# Fitting a minibinder to a putative phosphoglycerate mutase

How can a small protein cover a surface that is both oily and charged? The target here, a putative phosphoglycerate mutase from Pseudonocardiaceae, presents methionine, leucine and phenylalanine side chains among arginines and glutamates. Nonpolar groups benefit from being shielded from water, while charged groups resist burial unless they find a partner.

Target sequence: MKLILVRHGETASNLKMALDSLPPGPPLTEAGVAQAAALASSLAADESVAAVYASTAVRAQQTAAPVAAAFGLEVEVLEGVQEIFCGDLEGRHDREAFEIFLTTVRSWAEGDLDLAIPGGESGRRVIDRFVAAVDKVAARHAPDDTFVLVSHGGSVRMAALALARNVQPALAEAGLLPNTGRVVLEDSGAGWTCTSWTGVDAIV

Starting binder, 69 residues: MSEKVIEKMKKAKENAITTPGEKKLYDENIARLSSPDEEDRKDALIELEYLGLQTSPLFNSNFEEDLKQ

In silico complex, binder last:
Amino acid sequence: MKLILVRHGETASNLKMALDSLPPGPPLTEAGVAQAAALASSLAADESVAAVYASTAVRAQQTAAPVAAAFGLEVEVLEGVQEIFCGDLEGRHDREAFEIFLTTVRSWAEGDLDLAIPGGESGRRVIDRFVAAVDKVAARHAPDDTFVLVSHGGSVRMAALALARNVQPALAEAGLLPNTGRVVLEDSGAGWTCTSWTGVDAIV
Amino acid sequence: MSEKVIEKMKKAKENAITTPGEKKLYDENIARLSSPDEEDRKDALIELEYLGLQTSPLFNSNFEEDLKQ
């Protein structure tokens, strides 16, 4: 079984460097639409996709749409795989907001998963909801199925750390997930293993 | 801002998977690391730390450490 976790394409919030977590959220930019089309072409060349899922965010669904179309599928919206809820930081793009966010995410990578963003989620809450959603979806698929799940940069990193036996905190923290970047997980019956991560030459 | 930090961010840009808009953000913020205004340099640094985290493979985001240099 193969799971392809994808970060959505570029939005205006990404260009403003604004923290934007709440669904439905902003749509893709023109560049984000082009990224989604390129993603669909890449996956159509390399994969045989049985299903395409997206979070409740419009940007995730718009990214997923050309992928689903390339395989004659429709996008299924999946609860629980939305971005890390950043609470009091929502919509901010100032230095203080980034300091709180980056410090909190680093604490999660160092093992303090119960530390919450003020007014928002803890790392443990993000992992629990994302893993539960993946488990429900995976139960619907055959052992040889590949499925695509379009989500968000923060939530995908947390999920990969929790799901994959070979993902270390340093890899999940390292910021390796650009817009339409992907993390490929495979389960041959012994649990999930990361086999590819955009921009990483080797997964150990 | 030190040459070490400026070089780190230039390497992050070189290694990054970016759109034209993200390349512009890199260029603008790297230039701001040499601003005469200390607060502008700090703002540019945190933005580059976040941008590197989002776009650049193997980027070590550490705002507090980089700020000390």

The binder's third helix lies against the target helix bearing Arg95, Phe98 and Leu102, and its second helix reaches target Leu15 and Met17. Each variant is made from, and compared with, the best design so far, called the baseline. All structures and outcomes here are computed predictions, and none has been checked by experiment.

## 1. Positions 25 and 54

Is p.Leu25Pro/p.Gln54Ile predicted to improve binding to the target? No, it is predicted to make binding worse.

In the baseline, binder Leu25 rests against target Leu15 and Met17, and binder Gln54 hydrogen-bonds to target Arg7. The variant cannot be placed reliably on the target. Proline may disrupt the second helix, and isoleucine's side chain cannot hydrogen-bond, so either replacement could be responsible.

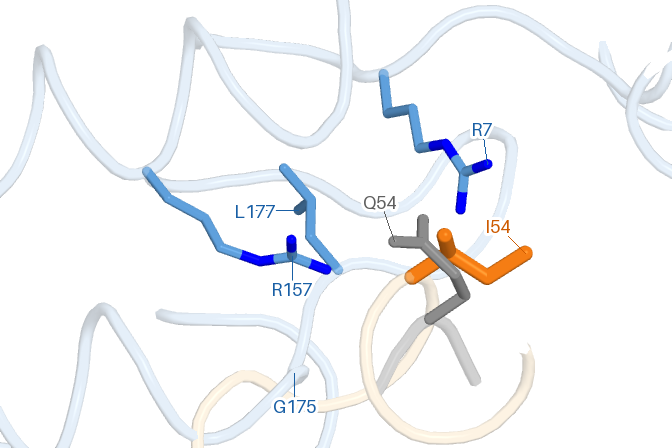
The p.Gln54Ile replacement, laid onto the earlier pose, with the old side chain in gray, the new in orange, and target Arg7, Arg157, Gly175 and Leu177 in blue. Each close-up shows one of several predicted models, with close polar atoms joined by dashes; the text counts only contacts that most of the models share.

## 2. Position 46

Can you say whether p.Ile46Met raises predicted binding? It doesn't; binding is about flat.

Ile46, in the binder's third helix, lies against target Arg95, Phe98 and Leu102. Methionine keeps Arg95 and Phe98 but trades Leu102 for Glu99. Elsewhere, binder Ile17 and Pro57 reach target Leu176, and binder Phe63 moves from target Glu99 to Arg95. These exchanges appear to balance, and the baseline stays.

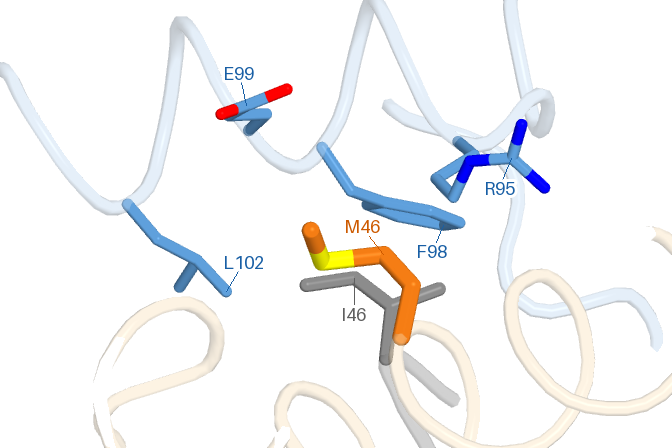
The p.Ile46Met replacement beside target Arg95, Phe98, Glu99 and Leu102.

## 3. Position 46

Should p.Ile46Leu be considered a downgrade from the baseline? Yes, it is a predicted downgrade.

Leucine matches isoleucine in size and is similarly nonpolar, yet no dependable pose emerges. Its branch lies one carbon farther from the backbone, which may fit poorly against target Arg95, Phe98 and Leu102, where flexible methionine can adapt.

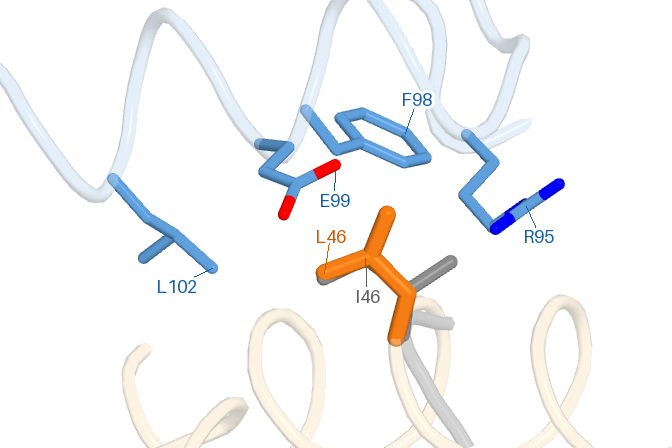
The p.Ile46Leu replacement with target Arg95, Phe98, Glu99 and Leu102.

## 4. Position 46

Is the p.Ile46Asn variant expected to lose affinity for the target? Yes, it is.

Asparagine puts a short, polar amide where isoleucine covers target Phe98 and Leu102, and the binder's placement becomes uncertain. An amide gives up bonds to water on burial, and these neighbours probably offer little in return.

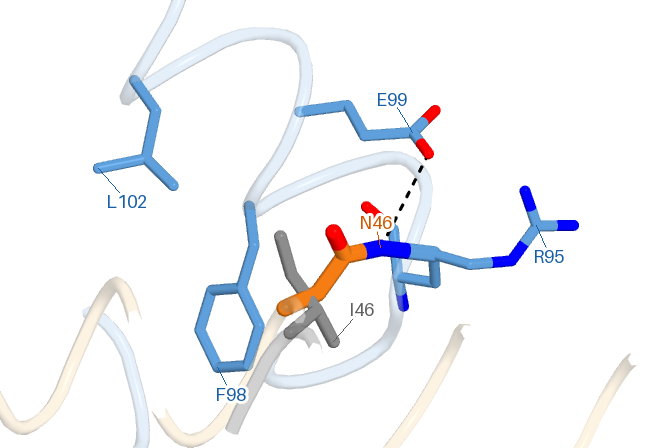
The p.Ile46Asn replacement near target Arg95, Phe98, Glu99 and Leu102.

## 5. Positions 21 and 62

Does p.Gly21His/p.Asn62Asp improve modelled binding? No, it makes it worse.

Gly21, in the binder's second helix, grazes target Leu15, while binder Asn62 sits in a loop against target Arg106. Histidine may crowd the first spot, and aspartate brings a charge to the second. With two replacements and no trustworthy pose, their effects cannot be separated.

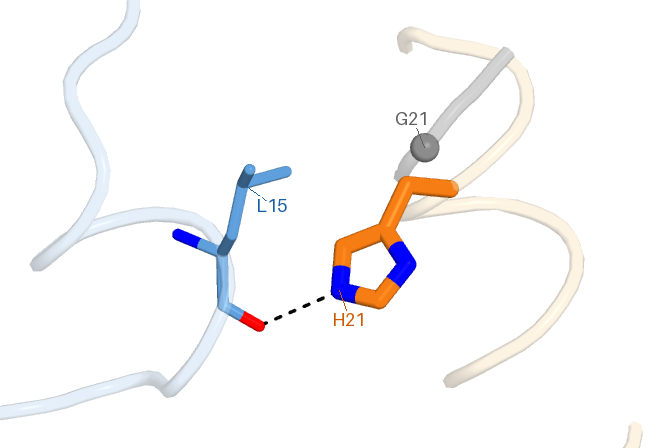
The p.Gly21His replacement next to target Leu15.

## 6. Position 57

Would you say p.Pro57Trp raises predicted binding? It doesn't; binding stays roughly level.

Pro57, in a binder loop, contacts target Gly199, whereas tryptophan only brushes target Arg157. Binder Ile46 picks up target Glu99, and binder Glu47 picks up target Phe98. The large ring seems to find little to cover, and it is not retained.

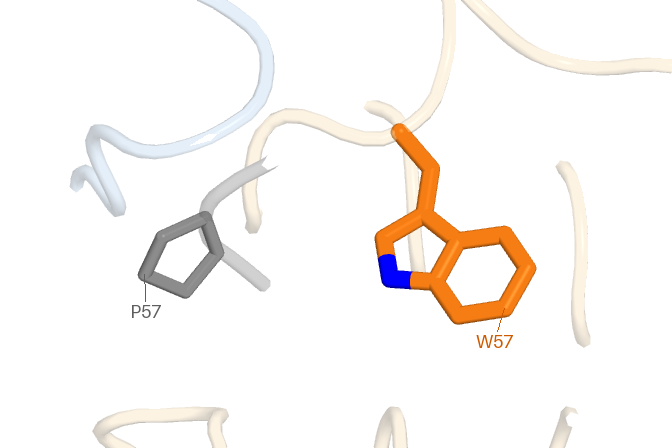
The p.Pro57Trp replacement, with the old binder laid onto the new pose and no target residue close enough to draw.

## 7. Position 62

Is p.Asn62Glu a step down from the baseline? No, it is predicted to be essentially a lateral move.

A negative charge near target Arg106 might seem attractive. However, binder Asn62 lies against that arginine, while glutamate makes only glancing contact and forms no salt bridge. Nearby opposite charges need not pair, and asparagine stays.

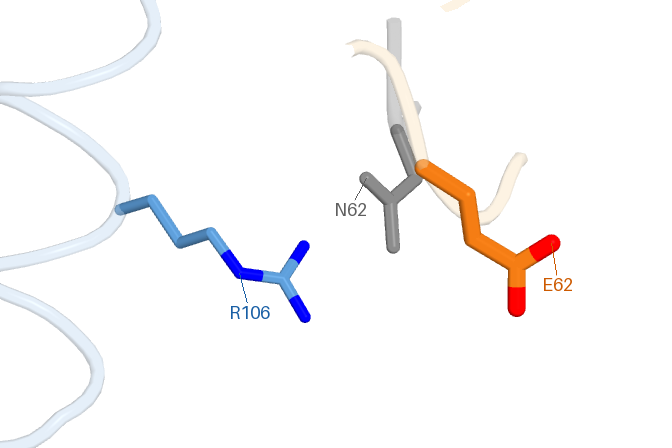
The p.Asn62Glu replacement beside target Arg106.

## 8. Position 22

Does the p.Glu22Arg variant lose predicted affinity? Yes, affinity falls.

Glu22, in the binder's second helix, sits near the like charge of target Glu10. Reversing the charge could in principle relieve that repulsion, yet the variant has no reliable pose. The contacts leave this unexplained, though arginine's length and charge may suit the wider surroundings poorly.

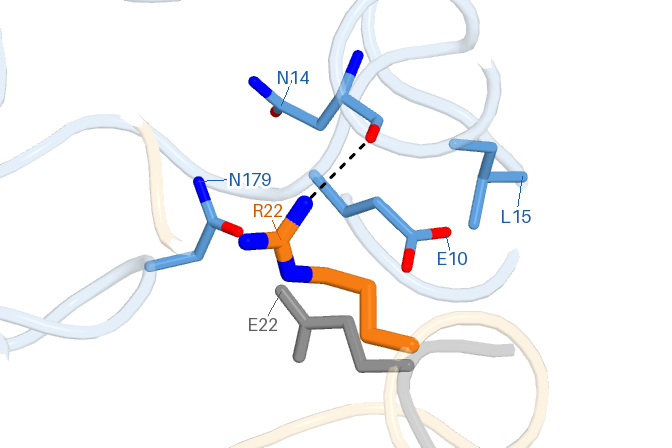
The p.Glu22Arg replacement with target Glu10, Asn14, Leu15 and Asn179.

## 9. Position 58

Is p.Leu58Ile predicted to improve binding? No, it is roughly neutral.

In this binder loop, both side chains merely skim target Ala174, and the only added contact is between binder Ile46 and target Glu99. A change of branching probably matters little at so loose a contact. The baseline is unchanged.

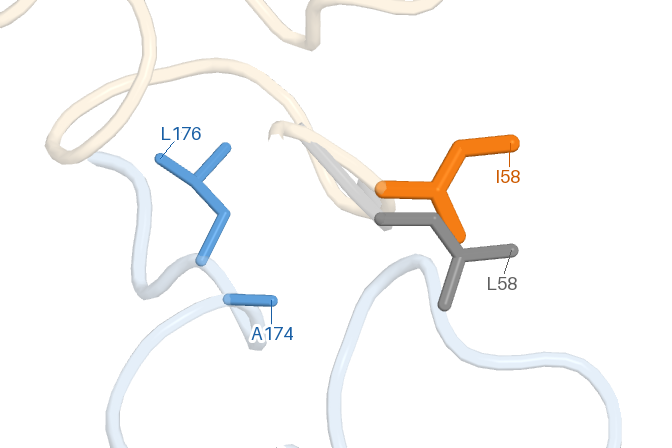
The p.Leu58Ile replacement near target Ala174 and Leu176.

## 10. Position 47

Can you tell whether p.Glu47Val raises predicted binding? It doesn't; it lowers it.

Glu47, in the binder's third helix, leans on target Met17. Valine might look like a better neighbour for methionine, but the variant cannot be positioned with confidence. Valine is shorter and less suited to helices, so lost reach or a less stable helix could be the cause.

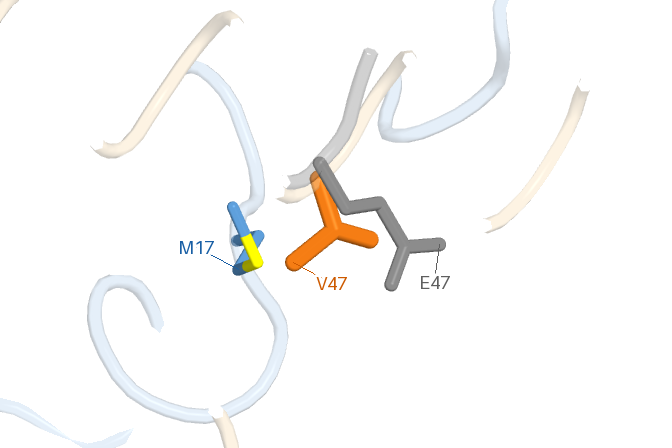
The p.Glu47Val replacement, laid onto the earlier pose, beside target Met17.

## 11. Position 53

Should p.Leu53Tyr count as a downgrade? No, it is a predicted upgrade.

Leu53, in the binder's third helix, only grazes target Leu102, Arg157, Glu173 and Leu176. Tyrosine settles against target Phe101, Leu102, Val105 and Arg157, and makes a backbone hydrogen bond with that arginine. Its broad ring probably fills nonpolar space that leucine leaves open.

Elsewhere, binder Ile17 gains target Leu176 and Thr198, and binder Glu47 gains target Phe98. Binder Thr19 leaves target Glu10, and binder Pro57 leaves target Gly199. This variant becomes the baseline.

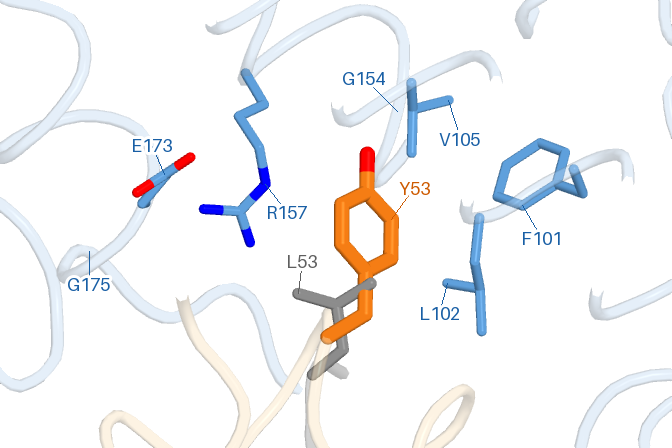
The p.Leu53Tyr replacement among target Phe101, Leu102, Val105 and Arg157.

## 12. Position 51

Is the p.Leu51Pro variant expected to lose affinity? Yes, by a large margin.

Binder Leu51 scarcely meets target Met17, but it lies in the third helix between Tyr50 and Tyr53, both of which press on the target. The proline variant has no dependable pose. Removing leucine's bulk and a backbone hydrogen-bond donor may distort this stretch of helix.

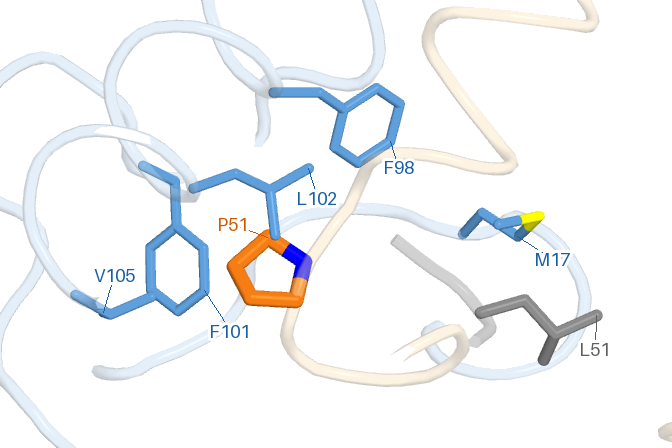
The p.Leu51Pro replacement, laid onto the earlier pose, with target Met17, Phe98, Phe101, Leu102 and Val105.

## 13. Position 43

Does p.Asp43Ala improve predicted binding? No, it makes it far worse.

Asp43, in the binder's third helix, forms a salt bridge with target Arg95. Alanine has neither the charge nor the reach to do so, and the pose becomes uncertain. Since alanine suits helices well, the missing charge pair is the likelier cause.

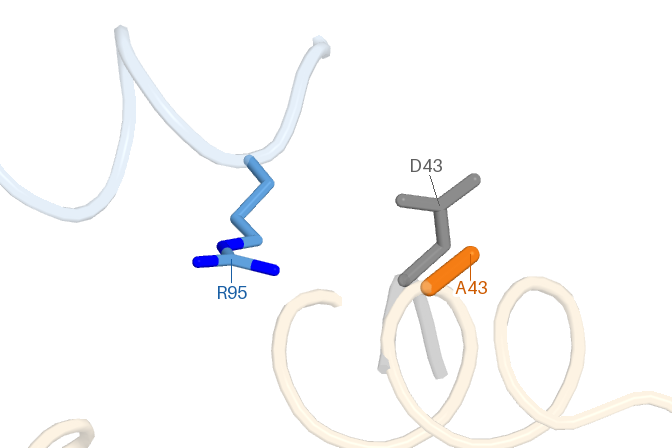
The p.Asp43Ala replacement beside target Arg95.

## 14. Position 29

Would you say p.Asn29Arg raises predicted binding? It does.

Asn29, in the binder's second helix, hardly reaches target Met17, whereas arginine lies against it. The long carbon stem can plausibly cover methionine while the charged tip stays in water.

Binder Thr19 also regains its hydrogen bond to target Glu10, although binder Glu22 again approaches that like charge. Binder Ile17 loses target Leu176 and Thr198, and binder Glu47 loses target Met17. Arg29 joins Tyr53 in the baseline.

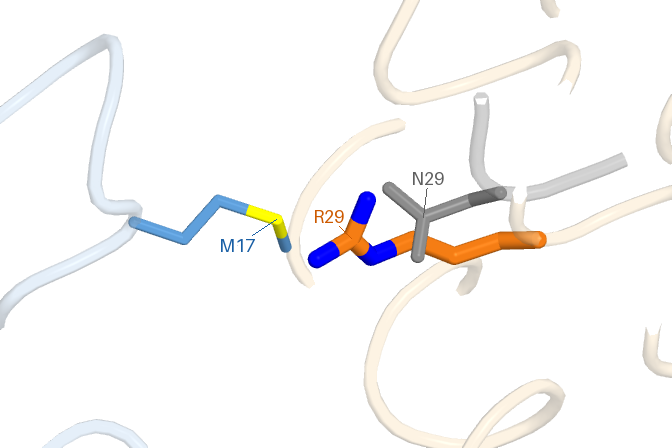
The p.Asn29Arg replacement next to target Met17.

## 15. Position 46

Is p.Ile46Gln a downgrade from the baseline? Yes, a large one is predicted.

Binder Ile46 now contacts target Arg95, Phe98 and Glu99. Glutamine is about as long as methionine, but yields no reliable pose. Together with the asparagine result, this suggests that a polar amide is unwelcome against target Phe98 at either length.

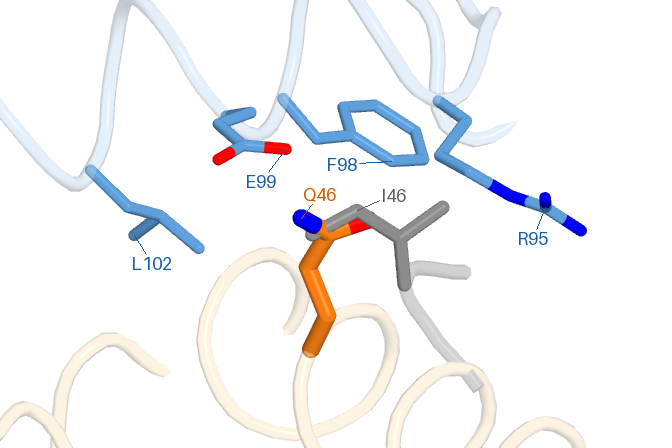
The p.Ile46Gln replacement with target Arg95, Phe98, Glu99 and Leu102.

## 16. Positions 46 and 49

Does the p.Ile46Met/p.Glu49Asn variant lose affinity? No, it is predicted to gain affinity.

Binder Met46 keeps isoleucine's contacts with target Arg95, Phe98 and Glu99. Farther along the same helix, Asn49 brushes target Leu102 just as glutamate does, and binder Glu47 recovers target Met17.

Removing a charge beside a nonpolar patch may help, and methionine alone is roughly neutral in variant 2. That comparison uses an earlier baseline, however, and Asn49 is not tried alone, so the credit belongs to the pair. Both are carried forward.

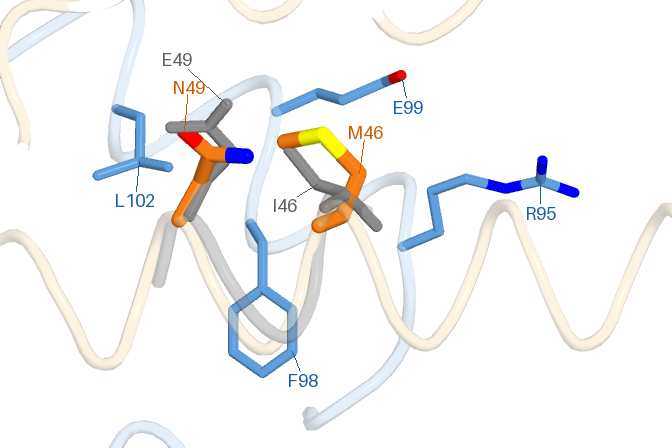
The p.Ile46Met/p.Glu49Asn replacements with target Arg95, Phe98, Glu99 and Leu102.

## 17. Position 22

On this baseline, is p.Glu22Arg predicted to improve binding? No, it is predicted to make binding far worse.

Binder Glu22 now makes only light contact with target Asn179, while arginine comes close to the positive charge of target Arg7. Repulsion between the arginines is a plausible cause, and could also account for variant 8.

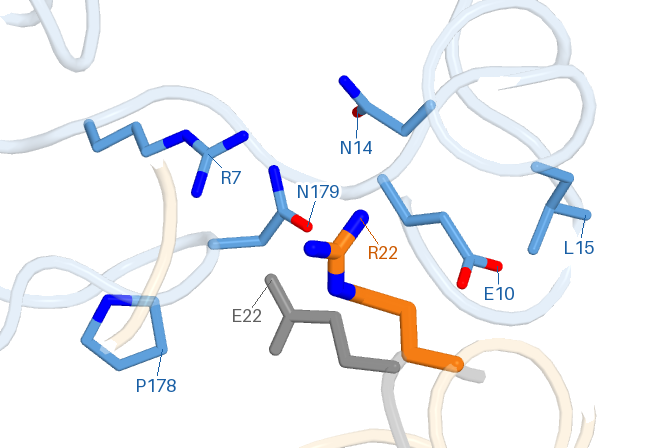
The p.Glu22Arg replacement with target Arg7, Glu10, Pro178 and Asn179.

## 18. Position 51

Can you say whether p.Leu51Met raises predicted binding? It doesn't; it lowers it sharply.

Binder Leu51 just grazes target Met17, while methionine makes fuller contact, so the contacts do not explain the loss. Since proline also fares badly, leucine's particular shape may help hold the binder's own helices in place.

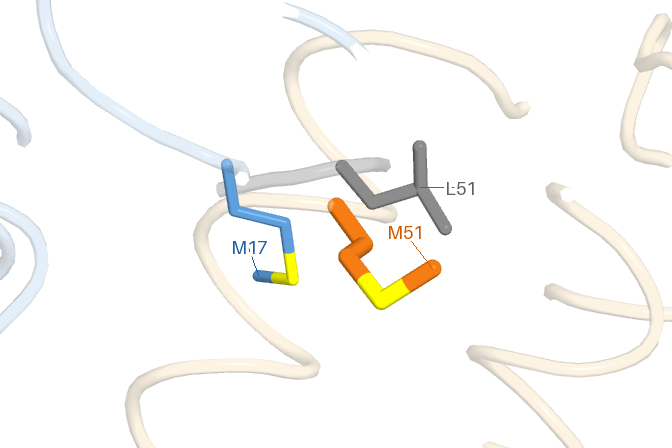
The p.Leu51Met replacement beside target Met17.

## What this target wants from a binder

The best design overall is variant 16, which carries p.Asn29Arg/p.Ile46Met/p.Glu49Asn/p.Leu53Tyr. It is predicted to bind far better than the starting design, and its interface is modelled with confidence.

Final binder: MSEKVIEKMKKAKENAITTPGEKKLYDERIARLSSPDEEDRKDALMELNYLGYQTSPLFNSNFEEDLKQ

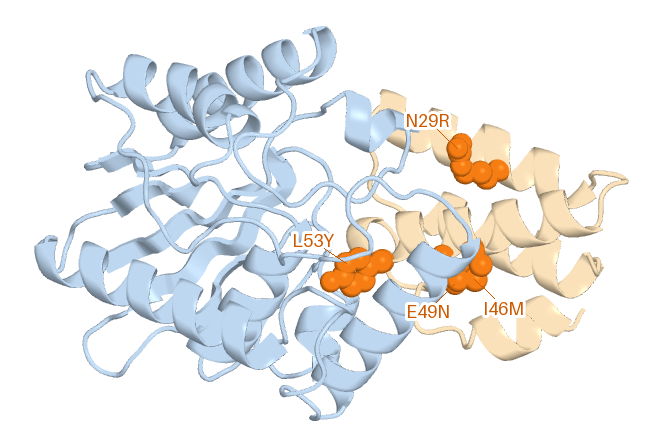
The whole final complex, with the target in pale blue, the binder in pale orange, and side chains that differ from the start as orange spheres.

The predictions favor a third helix that lays aromatic rings over the target's nonpolar patch. Binder Tyr50 covers target Met17, Leu19, Phe98, Phe101 and Leu102, and Tyr53 extends the cover to Val105 and Arg157. Position 46 suits isoleucine or methionine, the latter best alongside Asn49. Target Met17 is flanked by binder Leu25 and the long side chains of Arg29 and Glu47.

Around this core, they favor acidic partners for the target's arginines, above all binder Asp43, which joins Glu39 in pairing with target Arg95. Binder Glu64 pairs with target Arg106, Gln54 hydrogen-bonds to target Arg157 and the Leu177 backbone, and Ile17 and Phe63 add nonpolar contacts, though none of these four is varied alone. The single replacements at loop positions 57, 58 and 62 make little difference.

The predictions argue against leucine or an amide at binder position 46, arginine at 22, alanine at 43 and valine at 47. They also favor keeping Leu51, where both proline and methionine are costly despite leucine's slight contact with the target.